# Reworking a minibinder, side chain by side chain

The target is an A-kinase anchor protein 7-like phosphoesterase domain-containing protein from Hypocreales.

Target sequence: MAARQAGPARQSTNPTHFLCIPLGRRQLARNMTAFRADVTNINAAEPLPPDAVRPPGTMHITLGVMSLPQPAQLERATALLRGLRPRDILVETRAALRRRSWGLAGPAASQERNVWLTLKGLYAMQSPVSTGVLYAQPLDAAGQGAGLLYAFCQAVRQRFIDAGLMEAERRPFLLHATVVNTTHVKQARPRERLLLDAQALLDEYAEHVWLDRHEVRTLAICKMGAKPKGMRGDAAYEVVEEVVV

Starting binder: MRRMTSEELLQNLNRFFPGFYDFELDDETKRILFRPKDEDDEPKSANYDEMEDFFLDYVDRYYGP

Here is the predicted structure of the unmutated complex.
């Protein structure tokens, strides 16, 4: 007997690709390697399965997922990214933020060309004591999670929503960099979920800086399913299209 | 493996489906009631395990990458 889906309706197709900011930087790779060594140590109070910790080469900030099973859909998505003008989006985003803050604080006329980010902390996607996903928070140059960086990412994401490539109206946009995902841990049954009581880890890493003042250089569309690459145990996603910010 | 409490599950459902459904706990039946916001249909329901499984799959699918 096939189990019927309980609760809210699922999407009819699985995601095949995602839009992201790739984060292949040495500081982050070192921090991820050190994190993995610490949390998978068999002498730790509650060791994580090693496969749950994301390989350094896979690190990125997710802007959204897309279901692009047909070649024509993928071509639409890659063409959209290729023709994107991230600089124009950034200018528009800065202008919109100045309008919202009018009367509270005069805009400092920093015309800095680049978008900067810091990855900080560790957070549970679901519940601190029952979660399959842990992530680091992207912060902008002002240290804000909902400032320029967030607004820029949302504006980029909105272009894909407006094109019908993402179904984002119904989903909150949560800017994040996945550090741990237990779906990568093999289970005896394929549908079984491993959940973590992560409270101690969240407390330990609450102020941890994974990546400090990183310049956002590219936006990319990547194919789901990281493949082994580089150093033993490392992996990367296939990049199907990329644009300079 | 630790399951979410019904209160944690409700908080997560409201966090991830804020414009989609109205969710309620029914402590007598140990079910979660939900109704699409853009429909006038009677509420549907599912037990806590079914809703938790759905929610965990949903989060992994759309936020796990």
């Amino acid at each position: 007997m096939a189990a019927r889906q309980a609760g809210p309706a699922r999407q009819s197709t699985n995601p095949t690709h995602f839009l992201c900011i790739p984060l292949g930087r040495r500081q982050l790779a070192r921090n991820m390697t050190a994190f993995r060594a610490d949390v998978t140590n068999i002498n730790a109070a509650e060791p994580l399965p090693p496969d749950a910790v994301r390989p350094p080469g896979t690190m990125h900030i997710t802007l959204g997922v897309m279901s692009l099973p047909q070649p024509a859909q993928l071509e639409r998505a890659t063409a959209l990214l290729r023709g994107l003008r991230p600089r124009d989006i950034l200018v528009e985003t800065r202008a919109a933020l100045r309008r919202r803050s009018w009367g509270l604080a005069g805009p400092a006329a920093s015309q800095e060309r680049n978008v900067w980010l810091t990855l900080k902390g560790l957070y549970a996607m679901q519940s601190p004591v029952s979660t399959g996903v842990l992530y680091a928070q992207p912060l902008d140059a002002a240290g804000q999670g909902a400032g320029l960086l967030y607004a820029f990412c949302q504006a980029v994401r909105q272009r894909f929503i407006d094109a019908g490539l993402m179904e984002a109206e119904r989903r909150p946009f949560l800017l994040h960099a996945t550090v741990v995902n237990t779906t990568h841990v093999k289970q005896a049954r394929p549908r079984e979920r491993l959940l973590l009581d992560a409270q101690a880890l969240l407390d330990e890493y609450a102020e941890h800086v994974w990546l400090d003042r990183h310049e956002v250089r590219t936006l990319a569309i990547c194919k789901m399913g990281a493949k082994p690459k580089g150093m033993r145990g490392d992996a990367a996603y296939e990049v199907v299209e990329e644009v300079v910010v | 493996m630790r399951r979410m409490t019904s209160e944690e599950l409700l908080q997560n459902l409201n966090r991830f489906f804020p414009g989609f459904y109205d969710f309620e706990l029914d402590d007598e039946t140990k079910r979660i009631l939900f109704r699409p916001k853009d429909e006038d249909d009677e509420p549907k329901s599912a037990n806590y395990d079914e809703m938790e499984d759905f929610f965990l799959d949903y989060v992994d699918r759309y936020y796990g990458p």

All structures and binding effects here are computed predictions, not measurements.

## Design 1

Problem: What happens on changing binder phenylalanine 17 to methionine and leucine 56 to phenylalanine?

Solution: The pair outperforms the start in silico and becomes the working design. On the binder's second helix, Phe56 keeps leucine's contacts with target Gln126, Arg193 and Leu195, perhaps covering them more fully. Binder Asp53 gains a salt bridge to target Arg193, while loop position 17 lets go of target Pro8.

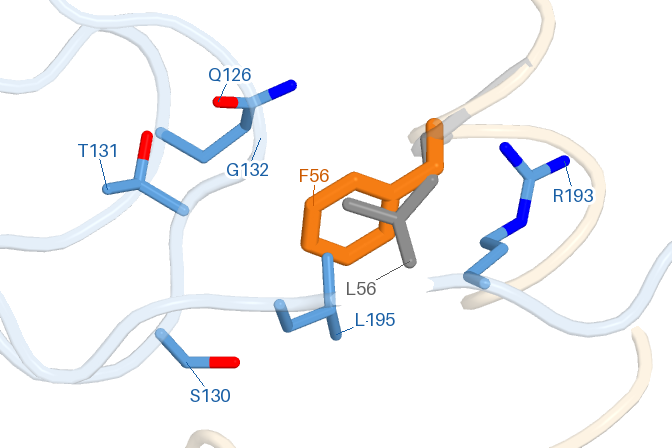
Leucine 56 to phenylalanine near target Gln126, Arg193 and Leu195, with the old side chain gray, the new orange and the target blue. In every panel, a dashed line is a polar contact in that particular model; the description keeps to bonds found in a majority of the models.

## Design 2

Problem: What about binder phenylalanine 34 to methionine and aspartate 38 to glutamine?

Solution: The modelled interaction gets weaker. Strand residue Met34 touches target Pro8 but loses Gly7, and neutral Gln38 cannot keep aspartate's salt bridge to target Arg170. Either loss could matter.

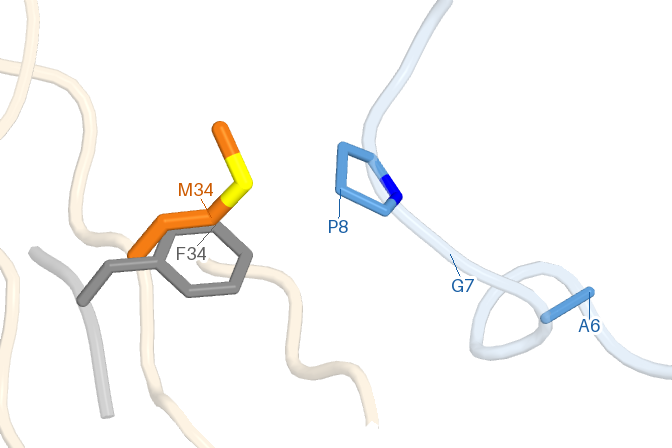
Phenylalanine 34 to methionine beside target Gly7 and Pro8.

## Design 3

Problem: How does the binder fare with phenylalanine 16 to tyrosine and proline 65 to serine?

Solution: It comes out behind in the prediction. Tyr16 adds a hydrogen bond to target Met125's backbone, but terminal Ser65 gives up proline's packing against target Phe18, Val65 and Met224. Serine is probably too small and polar for that greasy patch.

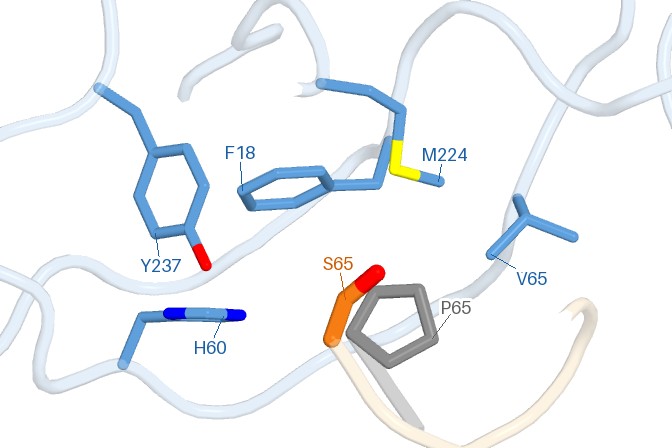
Proline 65 to serine near target Phe18, Val65 and Met224.

## Design 4

Problem: What follows from binder arginine 15 to glutamine and phenylalanine 20 to tyrosine?

Solution: The predicted effect is strongly negative. Arg15 normally bonds to target Met125's backbone, while Phe20 lies against target Gln11, Arg170 and Arg171. The variant cannot be placed reliably, leaving the cause open.

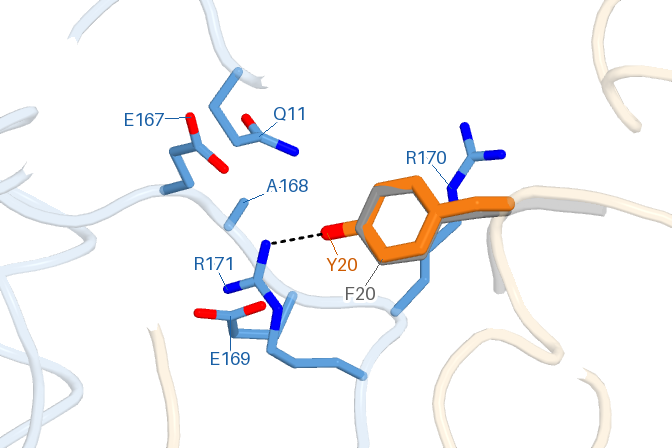
Phenylalanine 20 to tyrosine among target Gln11, Arg170 and Arg171.

## Design 5

Problem: What do binder asparagine 12 to histidine and arginine 61 to leucine do?

Solution: They are predicted to destabilize the complex greatly. His12 rests against target Ser127, losing asparagine's hydrogen bond to target Gln126's backbone. Leu61 still touches target Pro15, but its hydrocarbon side chain cannot hydrogen-bond to target Asn14. The missing bonds plausibly explain the drop.

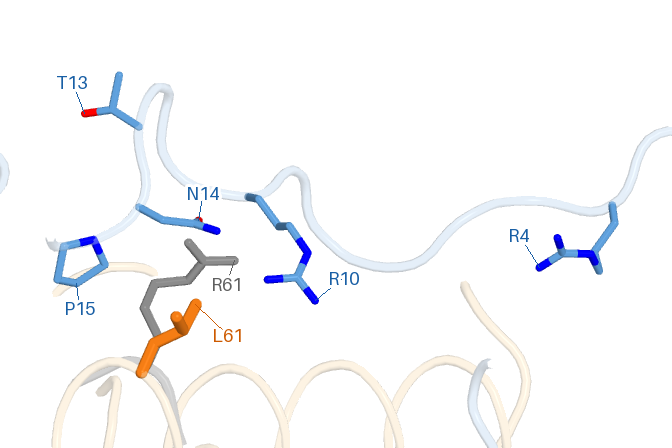
Arginine 61 to leucine near target Arg10, Asn14 and Pro15.

## Design 6

Problem: What comes of binder valine 59 to isoleucine, aspartate 60 to valine and arginine 61 to lysine?

Solution: This trio comes out ahead in the prediction and becomes the working design. Along the second helix, the larger Ile59 settles against target Met125 and Gln126, which valine only grazes. Val60 retains contact with target Thr183. Lys61 preserves the bond to target Asn14 without arginine's close approach to target Arg10. Fuller packing and less charge repulsion may both contribute.

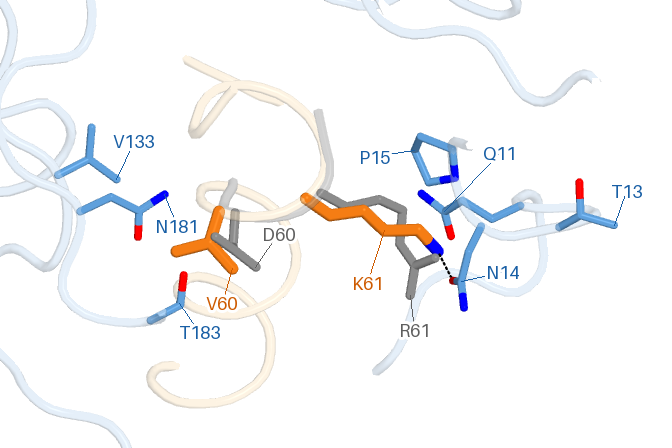
Arginine 61 to lysine and aspartate 60 to valine near target Asn14, Pro15 and Thr183.

## Design 7

Problem: How about binder phenylalanine 56 to methionine, tyrosine 58 to glutamate and valine 60 to tyrosine?

Solution: The design underperforms badly in silico. Met56 loses target Thr183, Glu58 replaces tyrosine's packing and hydrogen bond on target Arg171 with a salt bridge, and Tyr60 reaches target Val133, Asn181 and Thr182. The binder shifts, possibly to accommodate Tyr60, so added contacts need not mean a better fit.

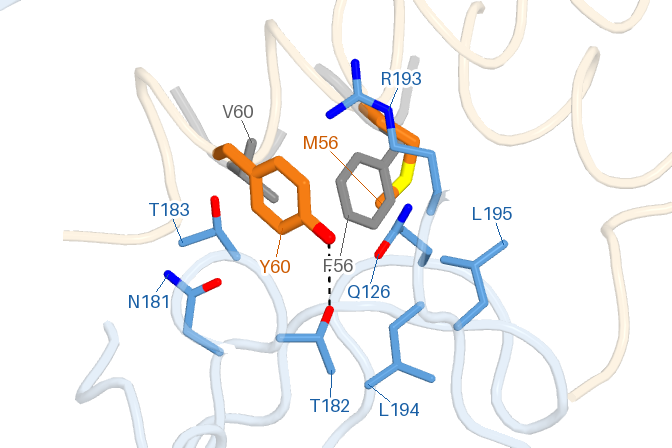
Phenylalanine 56 to methionine and valine 60 to tyrosine near target Thr183 and Arg193.

## Design 8

Problem: What results from binder tyrosine 62 to glutamine and tyrosine 63 to valine?

Solution: The modelled interaction gets much weaker, with no dependable binding geometry. In the working design, Tyr62 contacts target Val65 and Arg171, while Tyr63 contacts target Met125, Leu174 and Pro172. Each combines ring packing with hydrogen bonding, which the smaller replacements probably cannot reproduce.

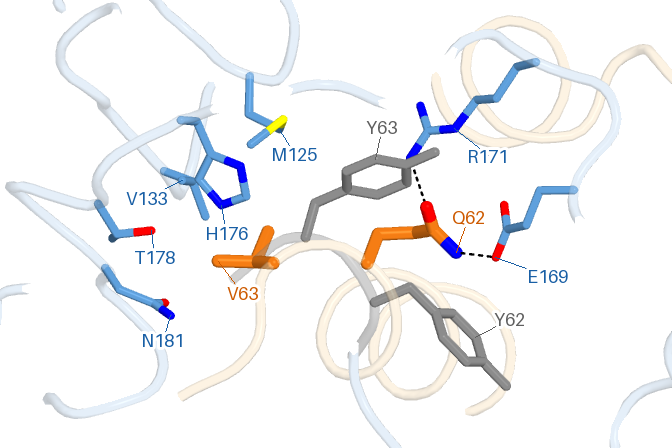
Tyrosine 62 to glutamine and tyrosine 63 to valine near target Met125, Arg171 and His176.

## Design 9

Problem: What about binder isoleucine 59 to histidine, glycine 64 to arginine and proline 65 to arginine?

Solution: The design falls far behind in the prediction, and its placement is uncertain. Ile59 and Pro65 ordinarily meet hydrophobic target side chains, and Gly64's backbone bonds to target Thr178 and Asn181. Two long, charged side chains may not fit where the tail sits.

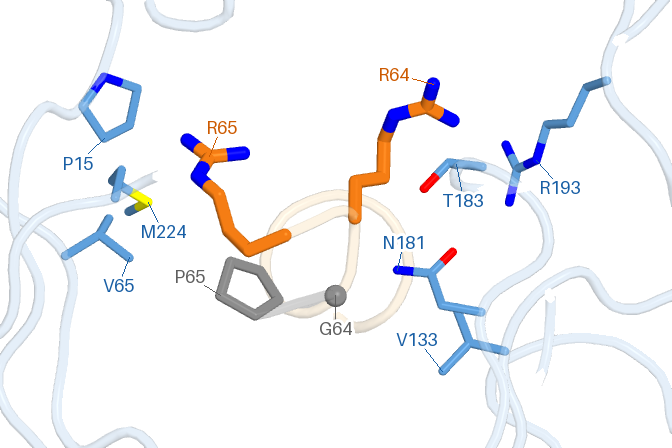
Glycine 64 and proline 65, each to arginine, near target Val65, Asn181 and Met224.

## Design 10

Problem: How does the binder respond to arginine 2 to lysine and phenylalanine 54 to glutamate?

Solution: Predicted binding is essentially unchanged, so the working design stays. Lys2 trades a salt bridge with target Asp197 for contact with target Val129. Glu54 keeps target Gly7 and adds Pro8. Neither original side chain appears essential.

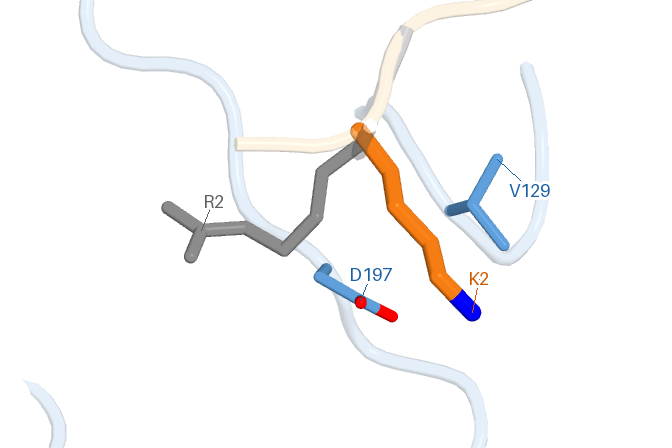
Arginine 2 to lysine near target Val129 and Asp197.

## Design 11

Problem: What happens with binder tyrosine 21 to arginine, proline 36 to lysine and phenylalanine 54 to alanine?

Solution: The predicted effect is sharply negative, and no trustworthy arrangement emerges. The old contacts explain little: Tyr21 skims target Gly7 and Pro8, Phe54 touches that same glycine, and Pro36 has no regular partner. The two strand substitutions might disturb the binder's own fold.

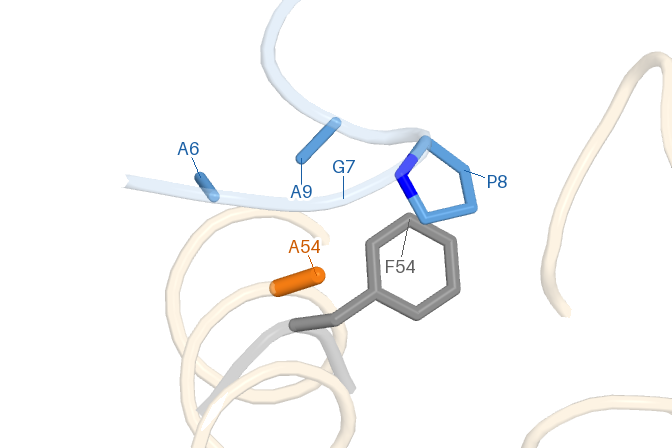
Phenylalanine 54 to alanine beside target Gly7 and Pro8.

## Design 12

Problem: Where do binder lysine 37 to phenylalanine, phenylalanine 56 to aspartate and glycine 64 to isoleucine lead?

Solution: They are predicted to destabilize the complex. Asp56 bonds to target Gln126 but abandons the ring's contacts with target Thr183, Arg193 and Leu195. Ile64 exchanges glycine's backbone bonds for packing against target Val133 and Asn181, and the binder shifts. Both seem likelier causes than position 37, which engages the target in neither form.

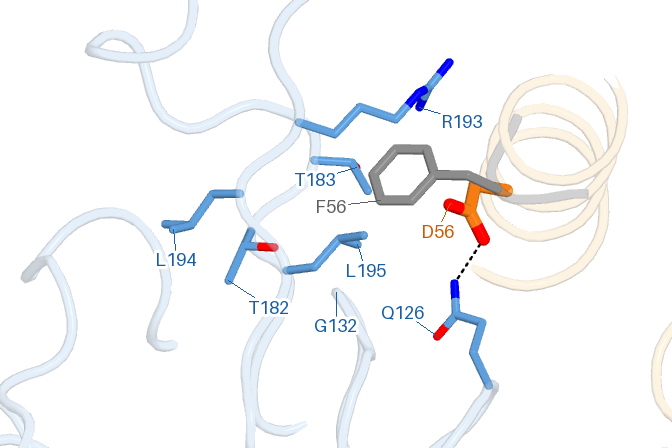
Phenylalanine 56 to aspartate near target Gln126, Arg193 and Leu195.

## Design 13

Problem: What do binder lysine 44 to asparagine and valine 60 to glutamine bring?

Solution: The design roughly ties in silico and is not kept. Gln60 holds target Thr183 and adds a hydrogen bond to target Asn181, perhaps offset by packing lost at binder Glu52 and Phe56. Position 44 remains peripheral.

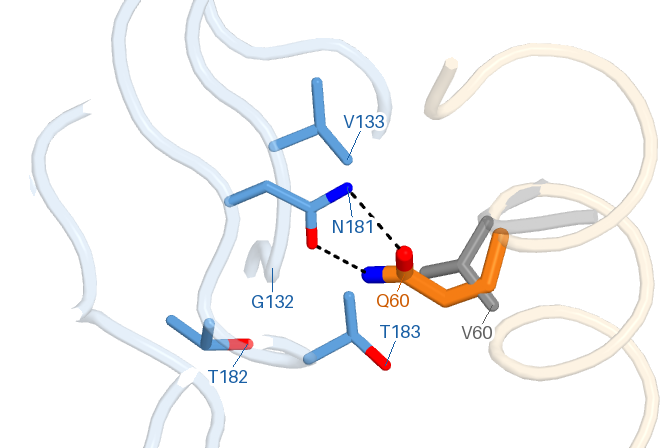
Valine 60 to glutamine near target Asn181 and Thr183.

## Design 14

Problem: How about binder serine 45 to tryptophan and tyrosine 62 to isoleucine?

Solution: This pair underperforms in silico. Trp45 merely brushes target Arg4. Ile62 still meets target Val65 and Arg171 but loses the hydrogen bond to the latter, suggesting that hydrophobic contact alone does not replace tyrosine.

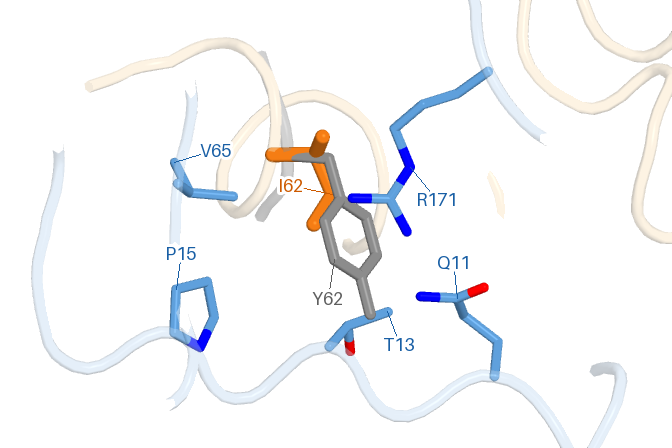
Tyrosine 62 to isoleucine near target Val65 and Arg171.

## Design 15

Problem: What follows from binder serine 6 to leucine and proline 65 to phenylalanine?

Solution: The predicted effect is about neutral, and the working design stands. Position 6 makes no lasting target contact. Phe65 keeps target Val65 and Met224 and adds Phe18, so a ring seems acceptable, although binder Tyr62 and Gly64 each lose a hydrogen bond.

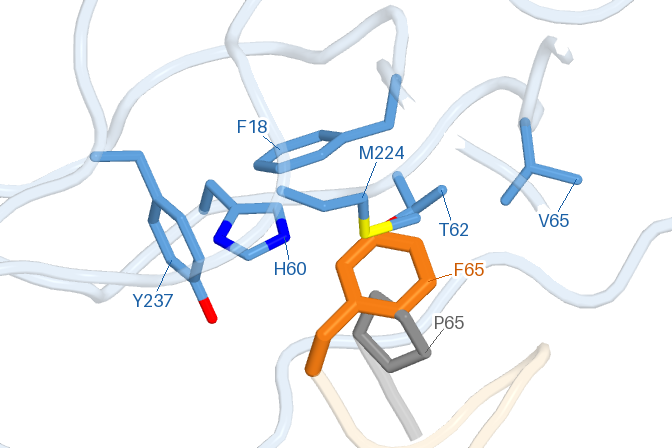
Proline 65 to phenylalanine near target Phe18, Val65 and Met224.

## Design 16

Problem: What comes of binder arginine 3 to threonine, phenylalanine 54 to methionine and proline 65 to aspartate?

Solution: The modelled interaction gets weaker. Position 3 remains marginal, and Met54 loses target Gly7. Asp65 bonds to target Asn181 and His184 but leaves target Val65 and Met224, and the new bonds may not repay that lost packing.

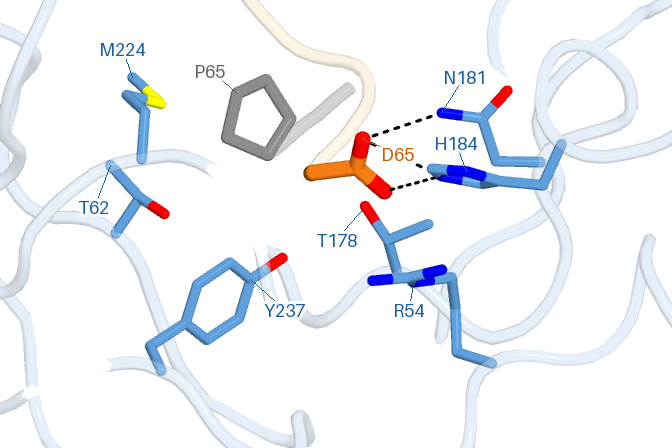
Proline 65 to aspartate near target Asn181, His184 and Met224.

## What the target wants

Design 6 is the best overall, far ahead of the start in the prediction. It carries Met17, Phe56, Ile59, Val60 and Lys61.

Final binder: MRRMTSEELLQNLNRFMPGFYDFELDDETKRILFRPKDEDDEPKSANYDEMEDFFFDYIVKYYGP

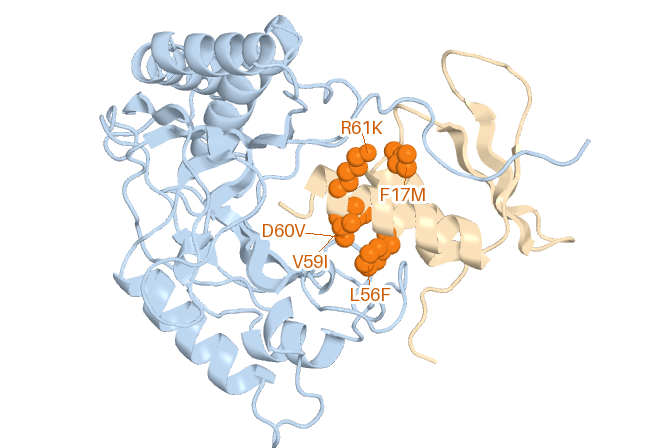
The final complex, with the target pale blue, the binder pale orange and substituted side chains as orange spheres.

Because substitutions always come in groups, preferences at single positions are inferences. The binder's second helix and tail carry most of the interface. There the predictions favor phenylalanine at 56 against target Arg193 and Leu195, isoleucine at 59 against target Met125, and valine or glutamine at 60. They also favor a hydrogen-bond donor such as lysine at 61, tyrosines at 62 and 63, glycine at 64 and a nonpolar ring at 65. Binder Phe20, Asp38 and Tyr58 look worth keeping against target Arg170 and Arg171, as do binder Asp53 and Asp57 opposite target Arg193.

The predictions argue against an acidic residue at 56, a large ring at 60, bulk at 64, and polar or charged side chains at 65.